A binder for this site has to satisfy two kinds of chemistry at once. Exposed aromatic and aliphatic side chains offer surface to bury, but they lie among charged and polar groups that need partners once water is displaced. The target is the UPF0102 protein EPN81_02375 from the Patescibacteria group, and the binder is a nanobody. All structures and binding outcomes here are computed, and none comes from an assay.

Target sequence: MDDRRRFGNAGEQLAAEFLQSQGLRVIERQYKKTFGEIDLICQDGDEVVFVEVKSRSTFAFGYPEDSVTPQKIRHILRVAQGYLLETKQAHLPWRIDVLAIEFQEAPPKITHIKNIDIPERFW

Starting nanobody: EVQLVESGGGLVQPGGSLRLSCTTSTSISSFLLMGWYRQAPGKQRELVASIFTNGRTYYADSMKGRFTISRDNARNTVFLEMNNLTTEDTAVYYCNARNFLVDDDEDEYWGQGTQVTVSS

Modelled complex:
């Protein structure tokens, strides 16, 4: 994890380029707090977008390939709350997106899942 | 410290409507998630509805279509509009706020509750 964040891995670079091509502005990369991290933070108009980037080769057994674990969602929510308060953007719309990258494709295939569902346990 | 104050409860006839309000002592934007719970006599407290700061909502199955949660950041207030009430909706309704920046066991705040009574 730290290696990817410090050196800007190929997956995160592809994700950033894809999101920019879709009209989003990349604000932060590998935004880390002691209690969690977010791969990319973007702006889509006045909406703040928290992006999880994952490889489909990391598919967890028994789960949909593009799903994010509840534990990861909790960490994203914690970091998102901190970010929105620190930047005084808590009044703005926000969402969580997932970008799944299949590196075994040529060129790599990107699936963008906008505004993912929040697991029932967090409500 | 953080205080949540509910209002708008009372006595209403079956089929009637009520609007509950919850006002916080701090900006409601400080809580990523706020919601309403209820507890009827002899029953456990149950979730009614929740809302994130971005307007995304969740409703317990039995409340869908009858209840609407909303938030007004300018008034530091979360609302619960309850329609087509039945006697089974009689309960104390509690406001809840969640702060994800603290540990899980310390991440919830509760109001004192407001009584809703549905009877003919």
């Amino acid at each position: 994890m730290d290696d990817r964040r410090r050196f800007g891995n190929a997956g995160e670079q592809l994700a950033a380029e894809f999101l920019q091509s879709q009209g989003l502005r990349v604000i932060e990369r590998q935004y880390k707090k002691t209690f969690g991290e977010i791969d990319l933070i973007c702006q889509d108009g006045d909406e703040v977008v928290f992006v999880e980037v994952k490889s489909r080769s990391t598919f967890a057994f028994g789960y949909p390939e593009d799903s994010v674990t509840p534990q990861k969602i909790r960490h994203i929510l914690r970091v998102a709350q901190g970010y929105l308060l620190e930047t005084k953007q808590a009044h703005l719309p926000w969402r969580i997106d997932v970008l799944a990258i299949e590196f075994q494709e040529a060129p790599p295939k990107i699936t963008h899942i906008k505004n993912i569902d929040i697991p029932e346990r967090f409500w | 410290e953080v205080q949540l104050v509910e209002s708008g409860g009372g006595l209403v006839q079956p089929g009637g409507s009520l609007r509950l309000s919850c006002t916080t002592s701090t900006s409601i934007s400080s809580f990523l998630l706020m919601g309403w719970y209820r507890q009827a006599p002899g029953k456990q407290r149950e979730l009614v509805a929740s809302i994130f700061t971005n307007g995304r909502t969740y409703y317990a199955d039995s409340m869908k279509g009858r209840f609407t949660i909303s938030r007004d950041n300018a008034r530091n207030t979360v609302f619960l509009e309850m329609n087509n009430l039945t006697t089974e909706d009689t309960a104390v309704y509690y406001c809840n706020a969640r702060n994800f920046l603290v540990d899980d066991d310390e991440d919830e705040y509760w109001g004192q509750g407001t009584q809703v009574t549905v009877s003919s």

Numbering runs sequentially along each chain and follows no antibody scheme. In the starting model, the binder's CDR1 and CDR3 lie along the target helix bearing Arg74, Leu77, Arg78 and Gln81. CDR2 meets the target's Trp94 and the stretch from Asn115 to Trp123. Each mutant is built on the best design so far, and all mutations are in the binder.

The first mutant changes serine 50 to tryptophan in CDR2 and leucine 101 to histidine in CDR3. Its affinity is estimated to be far lower than that of the starting design. Ser50 originally sits against the target's Trp123, and Leu101 against the target's Phe35, Gln81 and Gly82. The mutant has no reliable docked structure, so crowding by the large indole and poorer packing by the polar imidazole are only possible explanations.

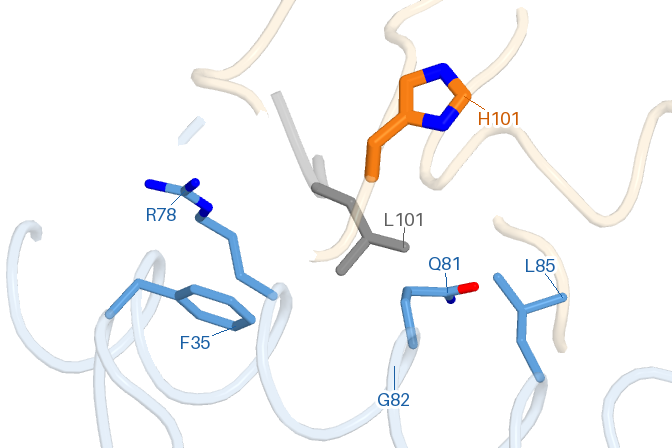
Leucine 101 to histidine near the target's Phe35, Gln81 and Gly82, with the old side chain gray, the new one orange and target residues blue. Each close-up shows one of several predicted models, with close polar atoms joined by dashes; the text follows the consensus of the predictions, so the two can differ.

After threonine 53 to serine in CDR2 and phenylalanine 100 to leucine in CDR3, the binder is predicted to bind more loosely. Ser53 preserves the hydrogen bond to the target's Trp94. Leu100 keeps its backbone hydrogen bonds and its packing on the target's Arg78, but no longer reaches Leu77. The smaller side chain may cover the helix less well, although the two mutations are not tested separately.

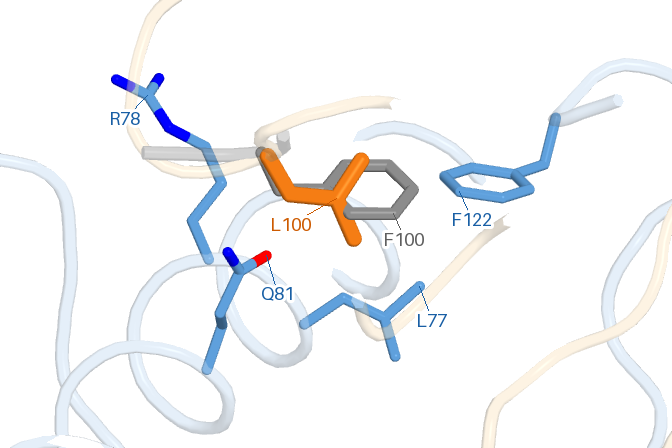
Phenylalanine 100 to leucine, with the target's Leu77, Arg78 and Gln81.

Serine 50 to tryptophan returns, now with leucine 101 to tyrosine. The modelled grip on the target loosens sharply. Again no dependable pose emerges to show what replaces the packing on the target's Trp123 and Phe35. The shared tryptophan is a natural suspect, but both mutants also put a polar ring in place of Leu101.

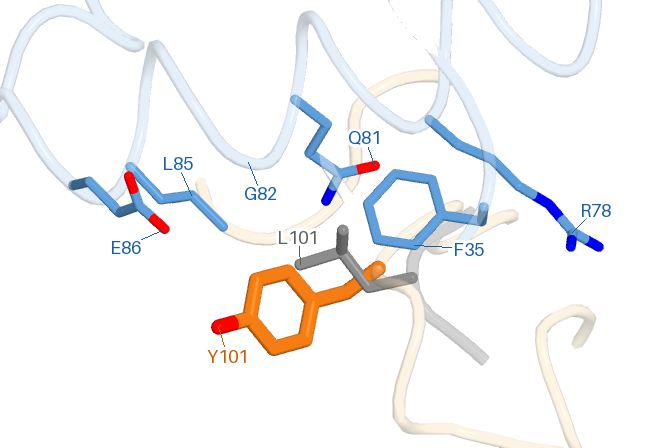
Leucine 101 to tyrosine, with the target's Phe35, Gln81 and Gly82.

With arginine 56 to leucine and threonine 57 to glycine, both in CDR2, predicted binding is much worse than that of the starting design. Arg56 normally hydrogen-bonds to the target's Asn115 and Ile116, forms a salt bridge with Asp117 and rests on Trp123, while Thr57 only grazes Trp123. Leucine cannot make side-chain hydrogen bonds, and glycine may slacken the loop. With no trustworthy pose, both ideas remain inferences.

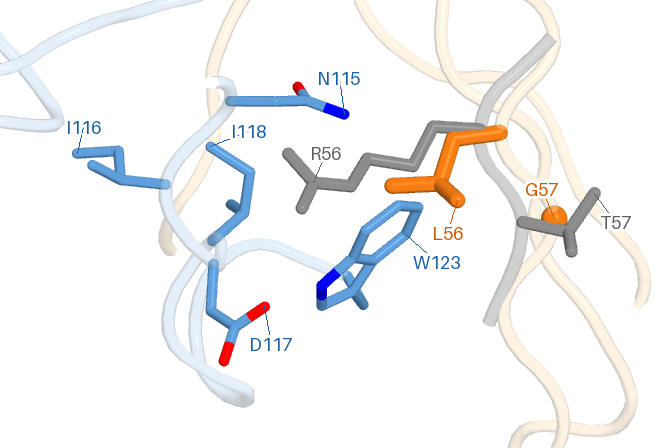
Arginine 56 to leucine and threonine 57 to glycine, laid onto the earlier pose beside the target's Asn115, Asp117 and Trp123.

The next mutant combines serine 30 to asparagine in CDR1 with glutamate 106 to proline in CDR3. Its estimated affinity is higher than that of the starting design. Asn30 retains the backbone hydrogen bond to the target's Gln81, and its longer side chain adds packing on Leu85. Position 106 has no steady target contact before or after, but proline might stiffen the loop, where the binder's Phe100 trades its contacts with the target's Arg78 for a backbone bond to Arg74. Both mutations are carried forward in the new best design so far.

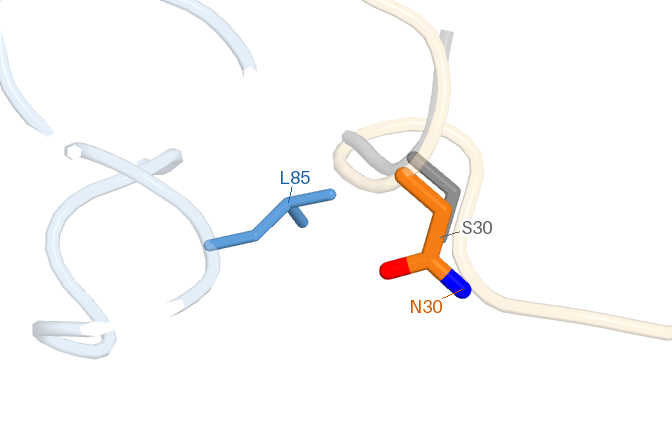
Serine 30 to asparagine, with the target's Leu85.

After tyrosine 58 to phenylalanine in CDR2 and phenylalanine 100 to histidine, the binder likely binds far more loosely, according to the prediction. Tyr58 hydrogen-bonds to the target's Glu120 and packs on Trp123, while Phe100 covers the target's Arg74 and Leu77. The mutations remove a hydroxyl at one site and add polarity beside a leucine at the other. No convincing complex is found to show which matters.

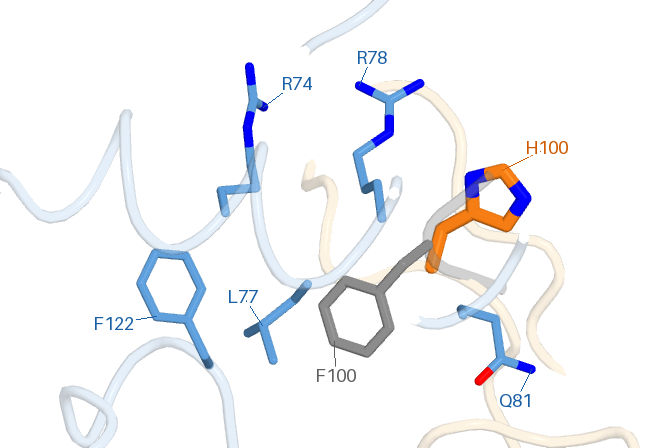
Phenylalanine 100 to histidine, with the target's Arg74, Leu77 and Gln81.

Phenylalanine 52 to tyrosine in CDR2 comes with arginine 98 to glycine in CDR3. The computed grip loosens. Tyr52 stays on the target's Trp94 and Ile118 and hydrogen-bonds to the backbone of Pro119, but leaves Leu77 and Trp123. Gly98 removes a positive charge near the target's Arg74. The whole pose shifts, and the binder's Leu33, Leu47 and Ser50 also come off Trp123, which suggests that the new contacts do not repay uncovering that indole.

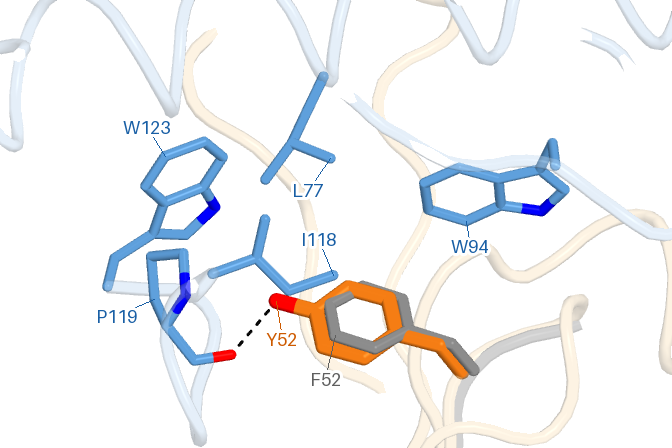
Phenylalanine 52 to tyrosine, with the target's Trp94, Ile118, Pro119 and Trp123.

With asparagine 99 to leucine and phenylalanine 100 to lysine in CDR3, predicted binding is far worse than that of the best design so far. Asn99 hydrogen-bonds to the target's Gln81, which a leucine side chain cannot do. Lysine would replace the ring lying on the target's Leu77 with a positive charge near Arg74 and Arg78. Either could be costly, but the mutant's placement is too uncertain to tell.

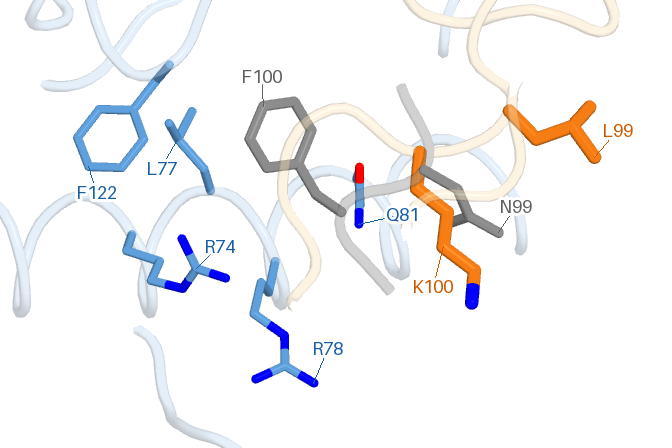
Phenylalanine 100 to lysine and asparagine 99 to leucine, with the target's Arg74, Leu77, Arg78 and Gln81.

Another mutant pairs threonine 57 to isoleucine with tyrosine 58 to lysine. Its affinity is estimated to be lower than that of the best design so far. Ile57 remains at the fringe of the target's Trp123, while Lys58 still packs on it and turns the hydrogen bond with Glu120 into a salt bridge. However, the binder's Leu47 loses Trp123, Phe52 loses Leu77, and Arg56 loses its bond to Ile116. The ion pair apparently does not offset this loosening around it.

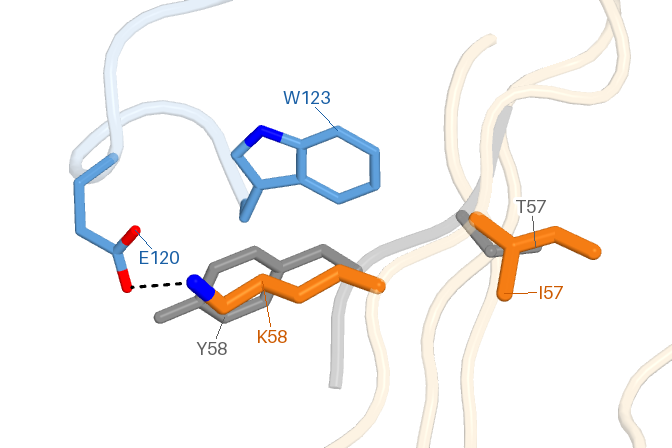
Tyrosine 58 to lysine and threonine 57 to isoleucine, with the target's Glu120 and Trp123.

After arginine 98 to phenylalanine and aspartate 103 to serine in CDR3, the binder is expected to bind much more loosely. Phe98 removes the like-charge pairing with the target's Arg74 and packs on Trp123, although the binder's Leu47 loses contact with that ring. Ser103 gives up the aspartate's salt bridge to the target's Arg78. Losing an acid beside this basic helix may hurt, but the contacts do not clearly explain so large a drop.

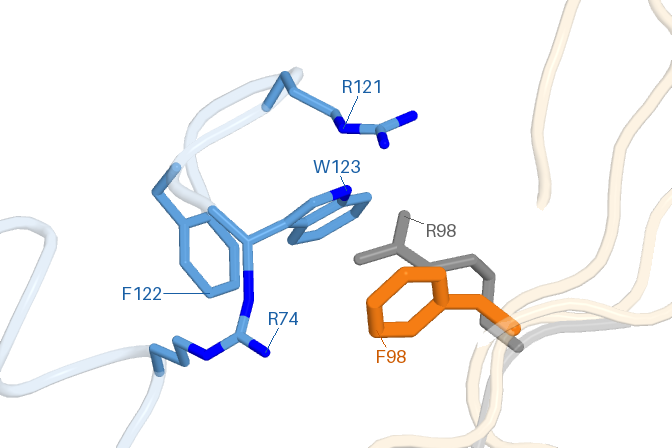
Arginine 98 to phenylalanine, with the target's Arg74 and Trp123.

Tyrosine 58 to histidine is tried with arginine 98 to threonine. The modelled grip neither tightens nor loosens, and the mutations are not kept. His58 still lies on the target's Trp123 but loses Glu120, while Thr98 drops the charge near Arg74 and just brushes Gln81. Either the Glu120 hydrogen bond is dispensable, or reduced repulsion compensates for it.

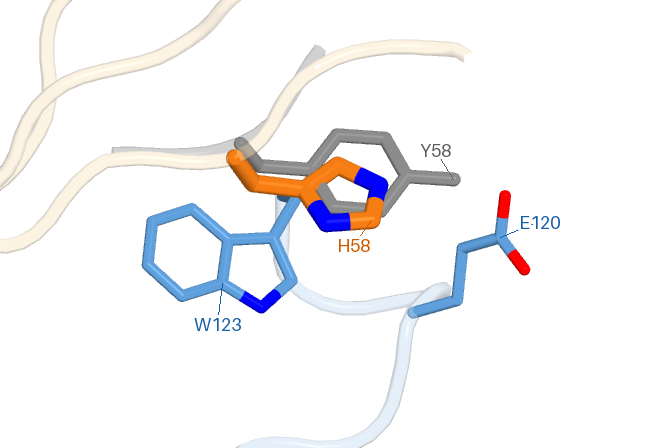
Tyrosine 58 to histidine, with the target's Glu120 and Trp123.

With serine 29 to aspartate in CDR1 and serine 50 to threonine, computed binding is worse than that of the best design so far. Asp29 turns a glancing contact with the target's Ala90 into packing, and Thr50 stays on Trp123. Farther away, the binder's Phe100 and Asp107 both lose the target's Arg74. A carboxylate may suit alanine poorly, and position 50 may have little spare room, but neither directly explains those distant losses.

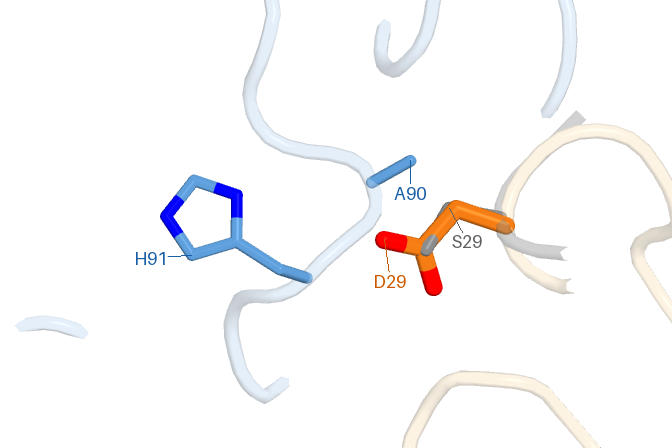
Serine 29 to aspartate, with the target's Ala90 and His91.

The next mutant carries serine 29 to leucine and, in CDR3, aspartate 105 to glutamate. Its affinity is estimated to be higher than that of the best design so far. Leu29 packs on the target's Ala90 and His91, plausibly burying surface that serine leaves exposed, while Glu105 only skims Arg74. CDR3 also resettles: Arg98 now packs on the target's Trp123 and hydrogen-bonds to its backbone, and Val102 makes a backbone bond to Arg78. Phe100 loses Arg74, and Asp103 loses its salt bridge. The credit cannot be divided, and both mutations join the best design so far.

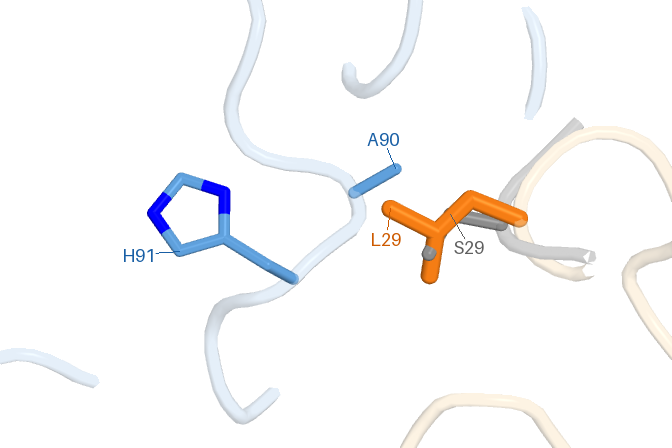
Serine 29 to leucine, with the target's Ala90 and His91.

After asparagine 30 to phenylalanine and arginine 56 to tyrosine, the binder is predicted to bind about as before, so neither mutation is retained. Phe30 keeps the bond to the target's Gln81, which uses the binder's backbone. Tyr56 hydrogen-bonds to and packs on the target's Asn115 but gives up Ile116, Asp117 and Trp123, while CDR3 gains contacts with Arg74. The salt bridge at position 56 thus seems replaceable here, perhaps because tyrosine, unlike leucine, can still bond to Asn115.

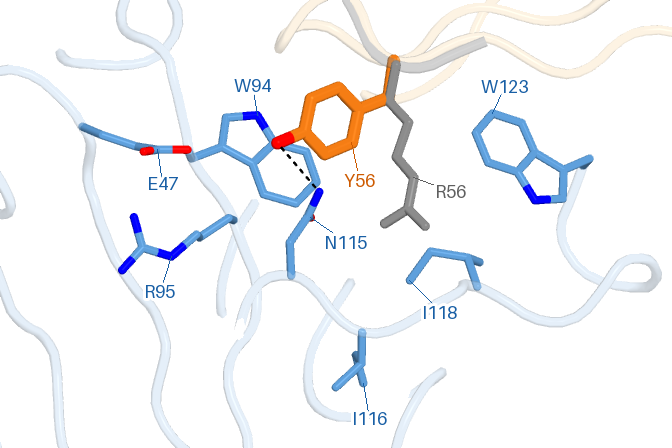
Arginine 56 to tyrosine, with the target's Asn115, Ile116 and Trp123.

Leucine 29 to phenylalanine is combined with asparagine 30 to threonine. The predicted grip loosens greatly. No credible pose shows what becomes of the packing on the target's Ala90 and His91 or the backbone bond to Gln81. The ring may be too bulky at position 29, or the beta-branched threonine may distort CDR1.

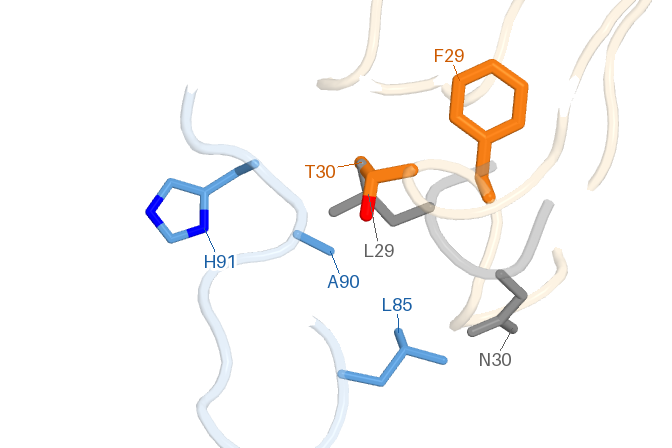
Asparagine 30 to threonine and leucine 29 to phenylalanine, laid onto the earlier pose beside the target's Leu85, Ala90 and His91.

With leucine 29 to methionine and leucine 33 to serine, both in CDR1, modelled binding is far worse than that of the best design so far. Met29 keeps the target's Ala90 but misses His91. Ser33 leaves the target's Trp123 and scarcely reaches Phe122, while the binder's Arg98 stops packing on Trp123 and Phe52 loses Leu77. Shrinking Leu33 probably opens a gap beside the indole, though methionine may contribute too.

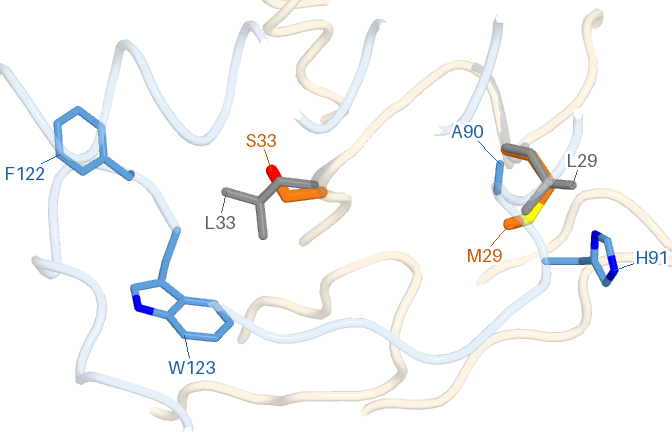
Leucine 29 to methionine and leucine 33 to serine, with the target's Ala90, His91, Phe122 and Trp123.

The best design overall carries serine 29 to leucine, serine 30 to asparagine, aspartate 105 to glutamate and glutamate 106 to proline. It is predicted to bind far better than the starting nanobody, with a confidently modelled interface.

Final sequence: EVQLVESGGGLVQPGGSLRLSCTTSTSILNFLLMGWYRQAPGKQRELVASIFTNGRTYYADSMKGRFTISRDNARNTVFLEMNNLTTEDTAVYYCNARNFLVDDEPDEYWGQGTQVTVSS

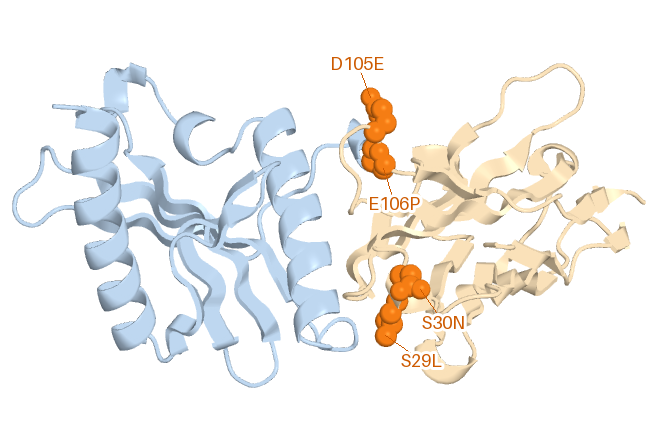
The whole final complex, with the target pale blue, the binder pale orange and side chains that differ from the start as orange spheres.

Since mutations come in pairs, preferences at single positions are inferences. The predictions favor a binder that encloses the target's Trp123 with Leu33, Leu47, a small Ser50, Phe52, Arg56, Tyr58 and Arg98. They favor nonpolar packing by the binder's Leu32 and Phe52 on the target's Leu77 and Trp94, Phe100 on Leu77, Leu101 on Phe35, and Leu29 on Ala90 and His91. Polar partners complete the fit: the binder's Thr53 and Asn54 for Trp94, Asn99 for Gln81, and the backbone of an acidic CDR3 for Arg74 and Arg78. Positions 56 and 58 have some latitude, with arginine or tyrosine at 56 and tyrosine or histidine at 58, in the pairings tried. The predictions argue against enlarging position 50, shrinking position 33, placing polar side chains at 100 or 101, or gaining a new polar contact at the cost of packing around the target's Trp123.